The target is a Rap1a immunity protein domain-containing protein.

Target sequence: MEWRGKLAGFLVVAAMVPTGLAWAQVPRIATGAELVSACSMAVGPGGSTDDRIARASCHQFLAGLVAGVYGSVEKGTPMVVRRLGPGMDEEVCFRLPEKLAYATFAEQVISFAPEHPELYDRSAFEMGARTLAEHYPCPD

Starting minibinder sequence: MESFKEVKKKFEENYEKLEKEFSKPKPSDEALIELAKFYNIFYGFYEFYKTYPESADPEDLKYIEKMLKKMEEWYEKYRNN

Predicted complex (target, then binder):
């Protein structure tokens, strides 16, 4: 018996399988697929605590994305986001309106993502950035 | 839309409340939602700064890493109760 239990092998074997191992961390949005899933809950009517967590997580991830890209820069400024794509050599440009509701941004992610299945396995950051570039392109 | 400075201020204003909630055997549903909100906005900043380290204030990145770890510790404490 490898486990540190000393004796009572039959009872200890039953106790050696912890049932709660599935949740070791606060749920986070890392991939495009996870972003779409969380934001889809943010569109639906509020329900369970898990649904509310997903909705809040979607909106807050999107808030962090915008705030990271813009920093203290005015939203009307065109912003180029680099290091996108499988070769990390693609870029997009977007110019956000002064106000952008995160519920609106979440809806835009949901509508954009089905047309771009290649983004589901990539970073949630890239999914969000390309969504903004589609909906708020830089001026010519 | 909030700068990192504004997010940090809001988090610090709520830090003691969250810490108290996650010291209980069972935090409220509202505390769990608030933790998820702060965790994911910090994680969004973290992912941006890891991707564009030239845009990062090193002290902000250190703070983000520290607070993400703190929030993970709070959640793990809850899970283990």
């Amino acid at each position: 018996m490898e486990w540190r239990g000393k004796l009572a092998g039959f009872l200890v074997v039953a106790a050696m399988v912890p049932t709660g191992l599935a949740w070791a961390q606060v749920p986070r949005i890392a991939t495009g697929a996870e972003l779409v899933s969380a934001c889809s809950m943010a569109v639906g009517p509020g329900g369970s605590t898990d649904d509310r967590i997903a909705r809040a997580s979607c909106h807050q991830f999107l808030a962090g994305l915008v705030a990271g890209v813009y920093g203290s820069v005015e939203k009307g400024t065109p912003m180029v986001v680099r290091r996108l794509g499988p070769g990390m050599d693609e870029e997009v440009c977007f110019r956000l309106p002064e106000k952008l509701a995160y519920a609106t941004f979440a809806e835009q992610v949901i509508s954009f993502a089905p047309e771009h299945p290649e983004l589901y396995d990539r970073s949630a950051f890239e999914m969000g950035a390309r969504t903004l570039a589609e909906h708020y392109p830089c001026p010519d | 839309m909030e700068s990192f400075k504004e997010v940090k201020k809001k988090f610090e204003e709520n830090y003691e409340k969250l810490e108290k909630e996650f010291s209980k055997p069972k935090p409220s549903d509202e505390a769990l939602i608030e933790l998820a909100k702060f965790y994911n906005i910090f994680y969004g900043f973290y992912e941006f700064y890891k991707t564009y380290p030239e845009s990062a204030d090193p002290e902000d990145l250190k703070y983000i890493e520290k607070m993400l770890k703190k929030m993970e510790e709070w959640y793990e404490k809850y899970r283990n109760n």

All structures here are predictions, and every change in binding is computed from them rather than measured.

## Variant 1: positions 33 and 76

The first variant changes binder isoleucine 33 to lysine and glutamate 76 to aspartate. Ile33, in helix 2, rests against target Arg52, while Glu76, in helix 3, has no lasting target contact. The pair is predicted to destabilize the complex greatly, so the starting design remains the incumbent. No reliable binding arrangement emerges. Repulsion between the lysine and target Arg52 is plausible, although neither mutation is tested alone.

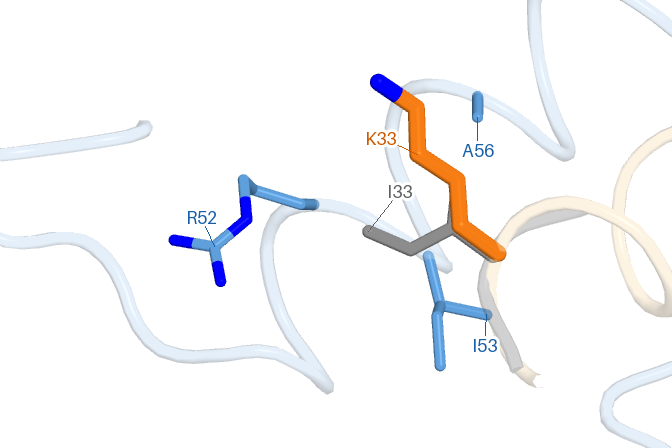
Binder isoleucine 33 to lysine near target Arg52, Ile53 and Ala56, with the old side chain gray, the new one orange and target residues blue. Dashes in these pictures mark polar contacts in a single prediction; only those that persist from model to model count as bonds in the text.

## Variant 2: position 41

Binder Ile41, in helix 2, lies against target Gln60. Mutating isoleucine 41 to serine leaves predicted affinity about the same, and the incumbent stays. Serine only grazes Gln60, suggesting that this hydrophobic contact contributes little here.

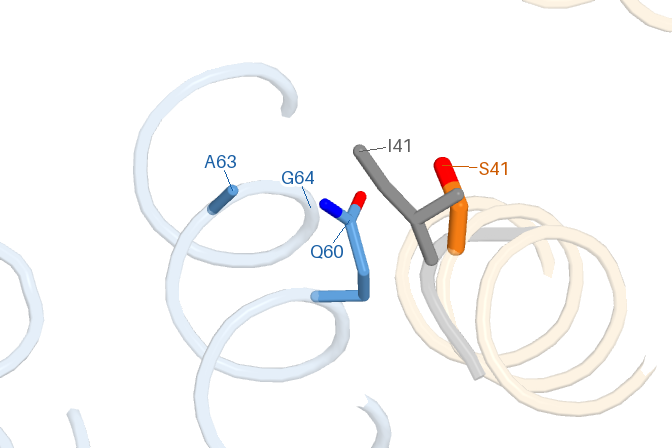
Binder isoleucine 41 to serine, with target Gln60, Ala63 and Gly64.

## Variant 3: position 54

Changing glutamate 54 to aspartate shortens a binder loop residue that forms salt bridges with target Arg82 and Arg83. No appreciable change in affinity is expected, and glutamate is retained. Aspartate loses both bridges, so they probably add little, as is common for charge pairs exposed to water.

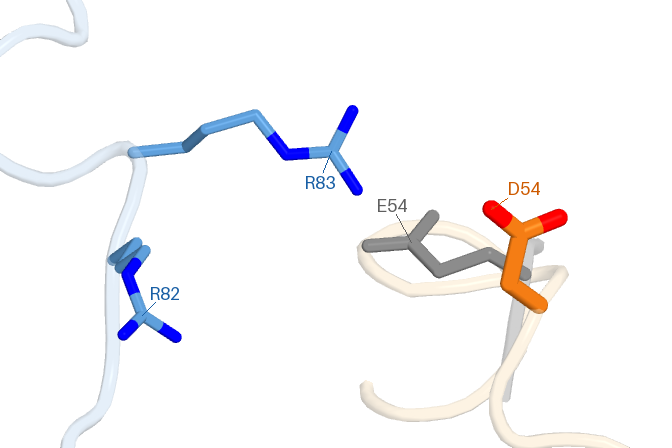
Binder glutamate 54 to aspartate, with target Arg82 and Arg83.

## Variant 4: positions 36 and 48

Helix 2 receives two mutations, alanine 36 to tyrosine and phenylalanine 48 to lysine. The alanine lightly touches target Ile53 and Ser57, and the phenylalanine covers target Gly68, Val69 and Phe125. This variant is expected to reduce affinity sharply and is discarded. Its placement on the target is uncertain. Tyrosine may be too large for the space around alanine, but the two effects cannot be separated here.

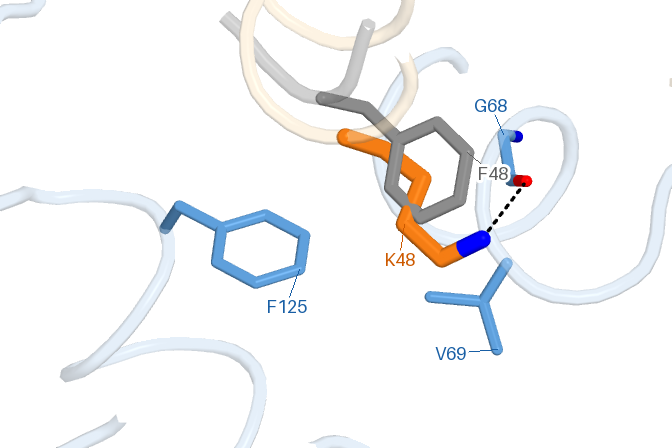
Binder phenylalanine 48 to lysine, with target Gly68, Val69 and Phe125.

## Variant 5: position 75

In helix 3, mutating tyrosine 75 to isoleucine replaces a ring that contacts target Gln25 and Val26. The mutation is predicted to stabilize the complex, and this variant becomes the incumbent. Isoleucine keeps only the Val26 contact. Binder Tyr43 now meets target Ile29, while binder Asn40 loses its hydrogen bond to that residue's backbone. A compact aliphatic group may fit this target loop more comfortably than a ring.

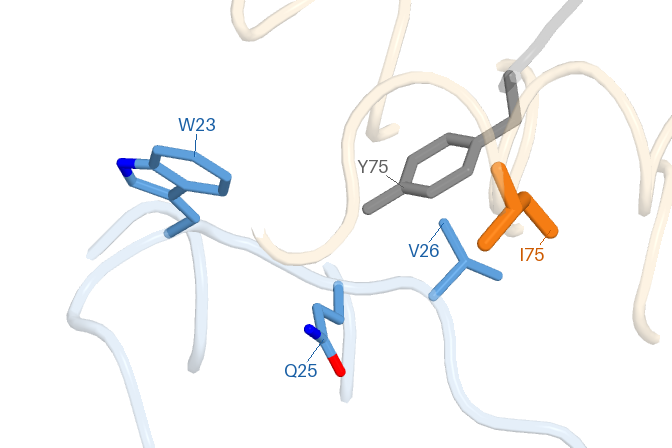
Binder tyrosine 75 to isoleucine, with target Trp23, Gln25 and Val26.

## Variant 6: position 81

The binder's last residue makes no consistent contact with the target. Changing asparagine 81 to tryptophan has little effect on predicted stability and is not adopted. The indole merely brushes target Trp23, probably because a mobile chain end cannot hold it in place.

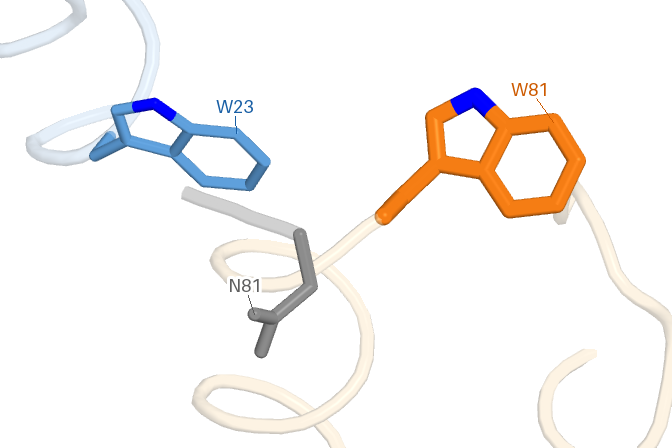
Binder asparagine 81 to tryptophan near target Trp23, with the old binder overlaid on the new pose.

## Variant 7: positions 40 and 80

This variant changes asparagine 40 to glutamine and asparagine 80 to lysine. Binder Asn40, in helix 2, hydrogen-bonds to target Ser57 and contacts target Phe61; binder Asn80, in helix 3, skims target Leu21. Together the mutations are expected to reduce affinity, so the incumbent stands. Glutamine keeps the Ser57 bond and reaches target Pro27, Ile29 and Gln60 but leaves Phe61, while lysine finds no partner. The longer amide may fit awkwardly despite its added contacts, though its effect is not isolated.

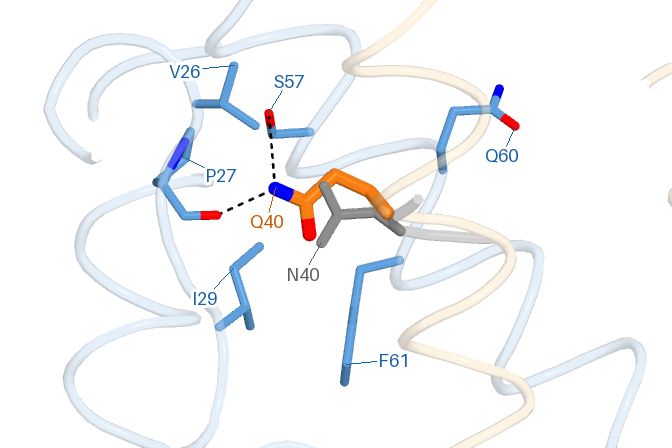
Binder asparagine 40 to glutamine, with target Pro27, Ile29, Ser57, Gln60 and Phe61.

## Variant 8: positions 43 and 45

Two helix 2 aromatics change, tyrosine 43 to arginine and phenylalanine 45 to valine. The tyrosine contacts target Arg28, Ile29 and Phe61; the phenylalanine spans target Gly64, Ala67 and Gly68. The combination is predicted to stabilize the complex greatly, and both mutations enter the incumbent.

Arginine hydrogen-bonds to the target's Ile29 backbone and still touches Phe61 and Arg28, despite the latter's like charge. Valine contacts only Gly64. Binder Ile41, Glu47 and Phe48 gain contacts with target Ala63, Phe61 and Ser72, respectively. The new bond, closer seating of the helix, or both could account for the gain.

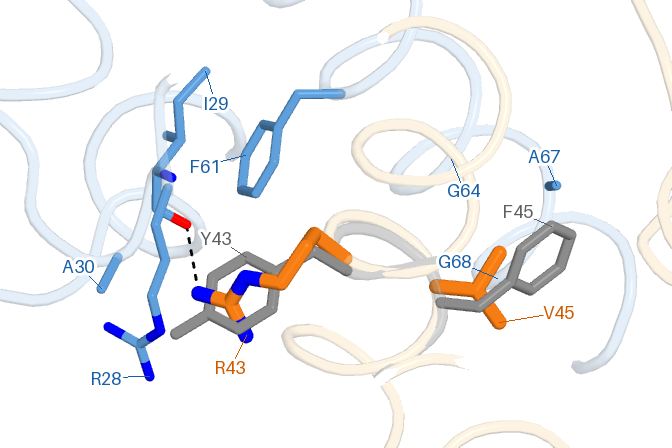
Binder tyrosine 43 to arginine and phenylalanine 45 to valine, with target Arg28, Ile29, Phe61, Gly64 and Gly68.

## Variant 9: positions 29 and 44

The next mutations, both in helix 2, are aspartate 29 to asparagine and glycine 44 to valine. The aspartate hydrogen-bonds to target Thr49, and the glycine just meets target Phe61, Gly64 and Leu65. The variant is predicted to destabilize the complex and is set aside. Asparagine releases Thr49, valine presses on target Phe61, Gly64 and Phe125, and the binder shifts, breaking the salt bridge from its Glu30 to target Arg52. Valine may act as a wedge, although the lost hydrogen bond could also matter.

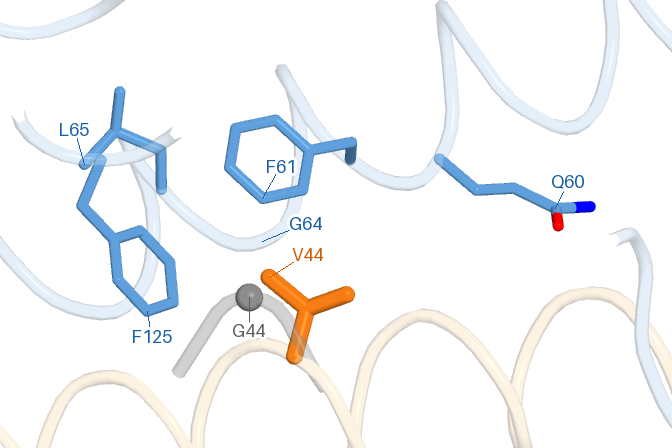
Binder glycine 44 to valine, with target Phe61, Gly64, Leu65 and Phe125.

## Variant 10: positions 40 and 51

Here asparagine 40 to glycine accompanies threonine 51 to phenylalanine. The asparagine bonds to target Ser57 and the Pro27 backbone; the threonine, ending helix 2, touches target Phe125 and bonds through its backbone to target Arg83. Expected affinity is essentially unchanged, and neither mutation is kept. Glycine gives up both hydrogen bonds, whereas phenylalanine preserves the threonine's contacts and adds target Leu84 and Ser123. A loss and a gain may cancel, or both may be small.

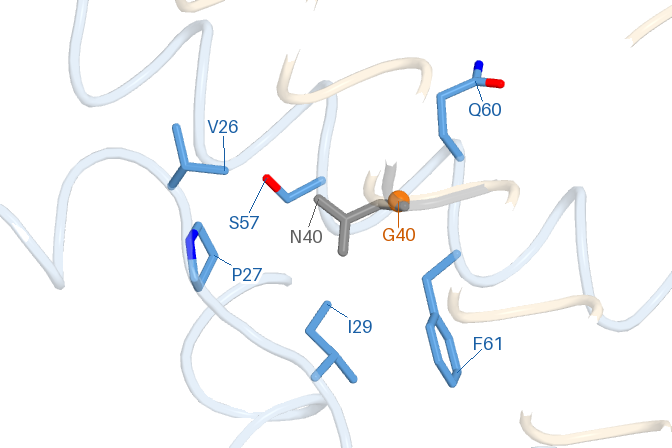
Binder asparagine 40 to glycine, with target Pro27, Ser57, Gln60 and Phe61.

## Variant 11: positions 1 and 44

This variant combines methionine 1 to aspartate with glycine 44 to leucine. The terminal methionine lies on target Val66 and Tyr70, and the glycine faces target Phe61, Gly64 and Leu65. The pair is expected to reduce affinity severely and is dropped. Aspartate makes no stable contact, while leucine meets all three of the glycine's neighbors. The binder shifts, and its Arg43 loses the bond to target Ile29. Crowding at position 44 again seems likely, perhaps compounded by losing methionine.

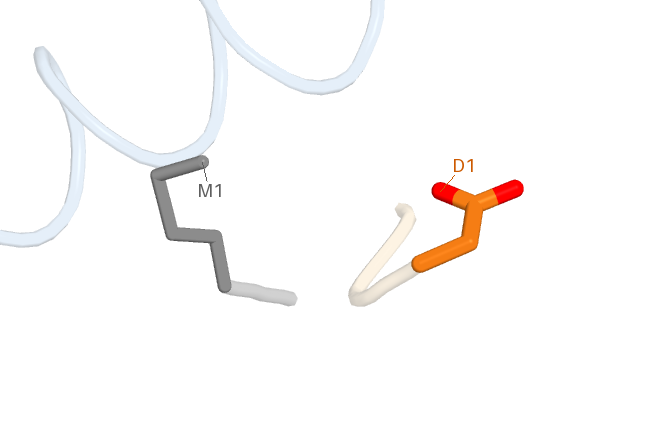
Binder methionine 1 to aspartate, with the old binder overlaid on the new pose and no target residue near enough to draw.

## Variant 12: positions 48 and 81

Phenylalanine 48 to lysine returns, now with asparagine 81 to aspartate. The ring contacts target Gly68, Val69, Ser72, Met79 and Phe125, while the asparagine is free of the target. Predicted stability hardly moves, and the incumbent is retained. Lysine lies along Gly68, Val69 and Phe125 and bonds to the Gly68 backbone; aspartate stays unengaged. Lysine's methylene groups apparently substitute for the ring. This points toward binder Tyr36 as the problem in variant 4, although the backgrounds differ.

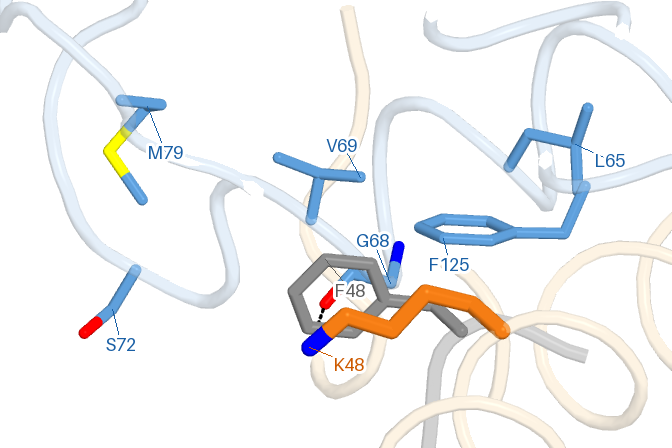
Binder phenylalanine 48 to lysine, with target Gly68, Val69, Ser72, Met79 and Phe125.

## Variant 13: positions 40 and 43

Asparagine 40 to valine is paired with arginine 43 to tyrosine. The asparagine hydrogen-bonds to target Pro27 and Ser57, and the arginine to target Ile29. These mutations are predicted to destabilize the complex greatly and are rejected. No dependable bound structure results. Removing both sets of bonds may unfasten the target loop, and branched valine may also fit poorly.

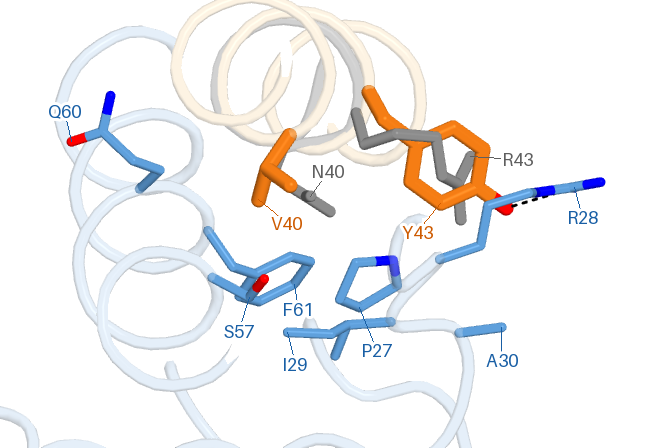
Binder asparagine 40 to valine and arginine 43 to tyrosine, with target Pro27, Arg28, Ile29, Ser57 and Phe61.

## Variant 14: position 32

Early in helix 2, binder Leu32 leans on target Ile53. Mutating leucine 32 to glutamine is expected to leave affinity much as it is, so leucine stays. Glutamine makes only glancing contact with target Ala24, Thr49 and Ile53, suggesting a tolerant position at the interface edge.

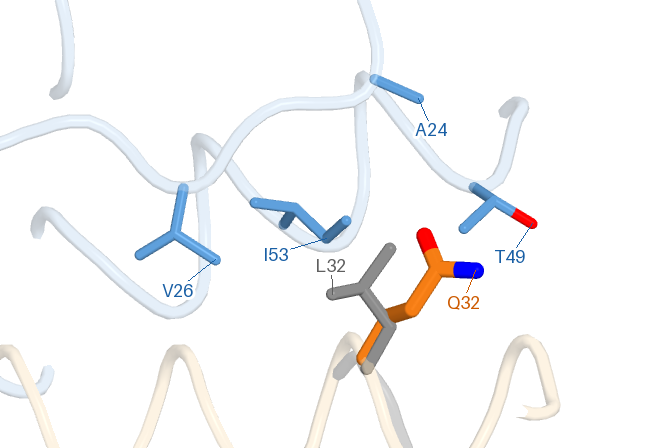
Binder leucine 32 to glutamine, with target Ala24, Val26, Thr49 and Ile53.

## Variant 15: position 49

Changing tyrosine 49 to phenylalanine removes the hydroxyl from a helix 2 residue that scarcely reaches target Gly68. The complex is predicted to be about equally stable, and the incumbent holds. The same faint contact persists, so the hydroxyl appears dispensable.

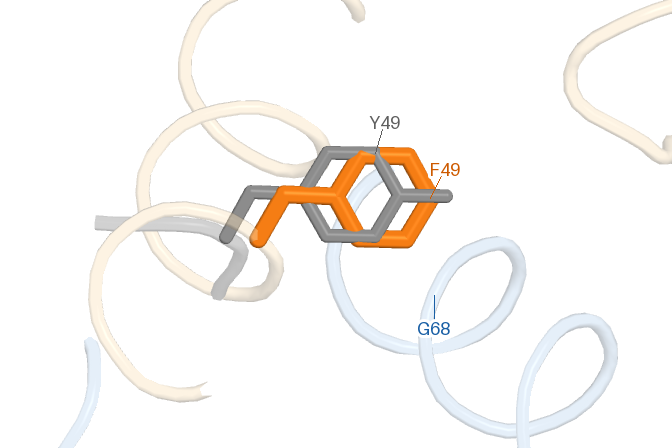
Binder tyrosine 49 to phenylalanine, with target Gly68.

## Variant 16: positions 37 and 41

The mutations lysine 37 to isoleucine and isoleucine 41 to serine lie one turn apart on helix 2. Both original residues contact target Gln60, with the lysine also touching target Ala56 and the isoleucine target Ala63. The variant is expected to reduce affinity and is not kept. Serine hydrogen-bonds to Gln60, but the packing against both alanines disappears, as do the links from binder Glu30 and Asn40 to target Arg52 and Pro27. Since serine alone is neutral in an earlier background, position 37 or the combination is probably responsible.

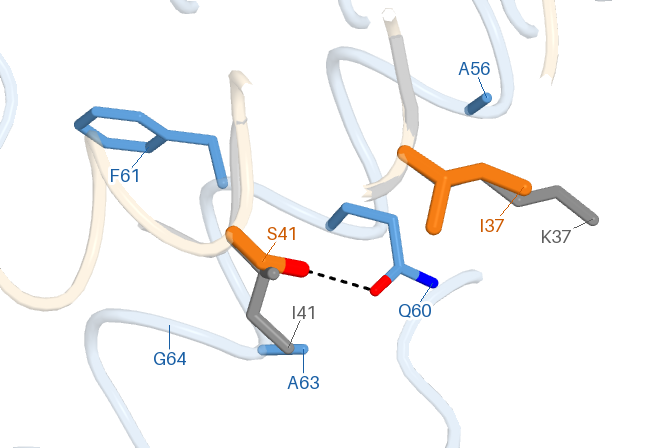
Binder lysine 37 to isoleucine and isoleucine 41 to serine, with target Ala56, Gln60 and Ala63.

## Variant 17: position 39

Binder Tyr39, in helix 2, lies across target Val26 and Arg28. Mutating tyrosine 39 to glutamine is predicted to destabilize the complex, so tyrosine remains. Glutamine keeps only Val26. Binder Arg43 switches its hydrogen bond from target Ile29 to target Pro27, which loses its bond to binder Asn40. The ring probably helps position the target loop for these interactions.

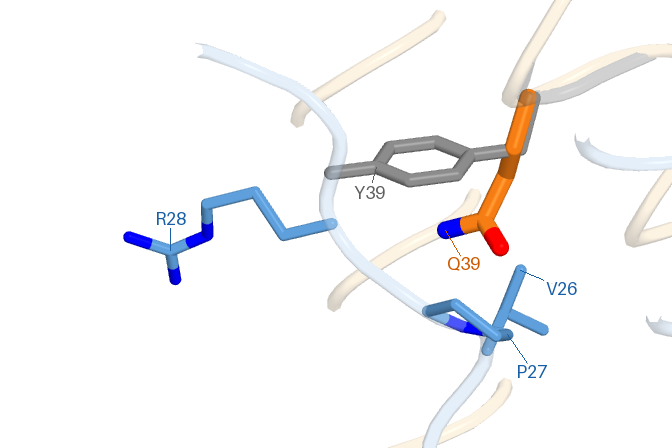
Binder tyrosine 39 to glutamine, with target Val26, Pro27 and Arg28.

## Variant 18: position 48

Changing phenylalanine 48 to valine removes the ring that spans target Gly68, Val69, Ser72, Met79 and Phe125. The mutation is expected to enhance affinity and joins the incumbent. Valine gives up Ser72 and Met79 but gains target Leu65, while binder Tyr49 and Tyr78 settle against target Gly68 and Trp23, respectively. A compact side chain may suit this patch better than either phenylalanine or lysine.

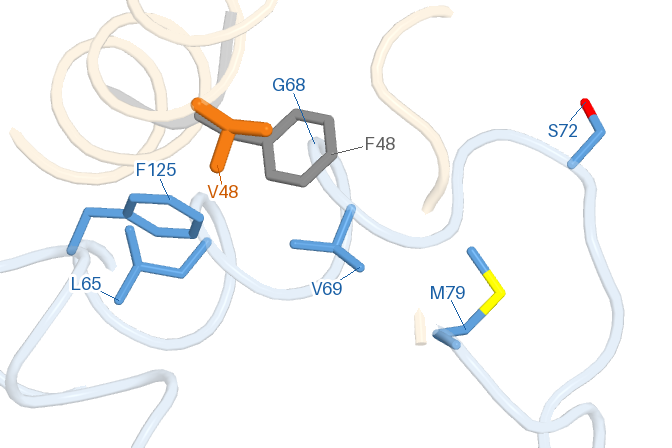
Binder phenylalanine 48 to valine, with target Leu65, Gly68, Val69 and Phe125.

## Variant 19: positions 32 and 45

Leucine 32 to glutamine is now combined with valine 45 to phenylalanine. The leucine grazes target Val26 and Ile53, and the valine sits on target Gly64. Predicted affinity is about level, and the incumbent stays. Glutamine remains peripheral, while the restored ring covers target Gly64, Ala67 and Gly68. Position 45 seems to accept either residue, which suggests, without isolating it, that binder Arg43 supplies much of the gain in variant 8.

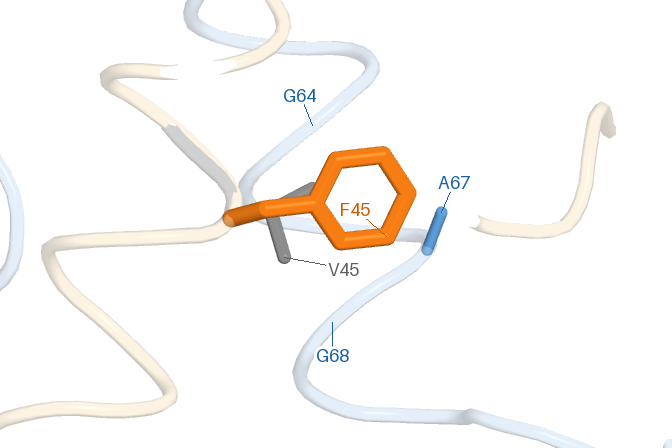
Binder valine 45 to phenylalanine, with target Gly64, Ala67 and Gly68.

## The final design and the target's preferences

The best design is variant 18, which carries tyrosine 43 to arginine, phenylalanine 45 to valine, phenylalanine 48 to valine and tyrosine 75 to isoleucine. Together these are predicted to stabilize the complex greatly relative to the start, and the interface is modelled with confidence.

Final sequence: MESFKEVKKKFEENYEKLEKEFSKPKPSDEALIELAKFYNIFRGVYEVYKTYPESADPEDLKYIEKMLKKMEEWIEKYRNN

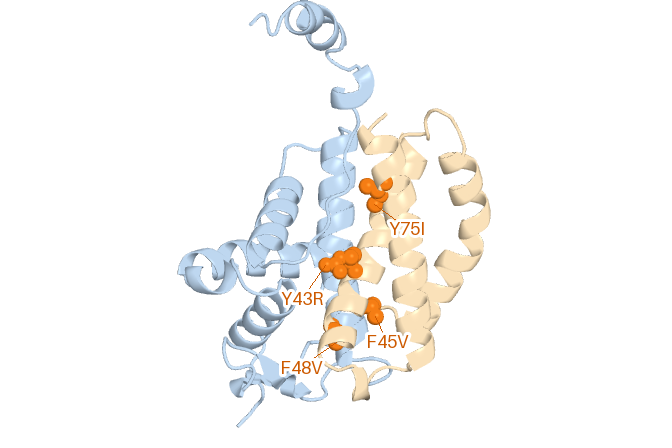
The final complex, with the target pale blue, the binder pale orange and side chains that differ from the start as orange spheres.

The predictions favor an interface carried by binder helix 2. Against the target loop from Val26 to Ile29, they favor an aromatic ring at binder position 39, asparagine at 40 and arginine at 43 to bond with the backbone, and isoleucine at 75 in support from helix 3. Against target Leu65, Gly68, Val69 and Phe125, they favor a compact hydrophobic residue at binder position 48, while position 45 accommodates valine or phenylalanine.

Binder positions 32, 49, 54 and 81 tolerate the substitutions tried. Judging from paired mutations, the predictions also favor keeping binder Gly44 and Ala36 small and retaining Lys37. They argue against a positive charge at binder position 33 beside target Arg52, and against giving up the hydrogen bonds of binder Asn40 and Arg43 together.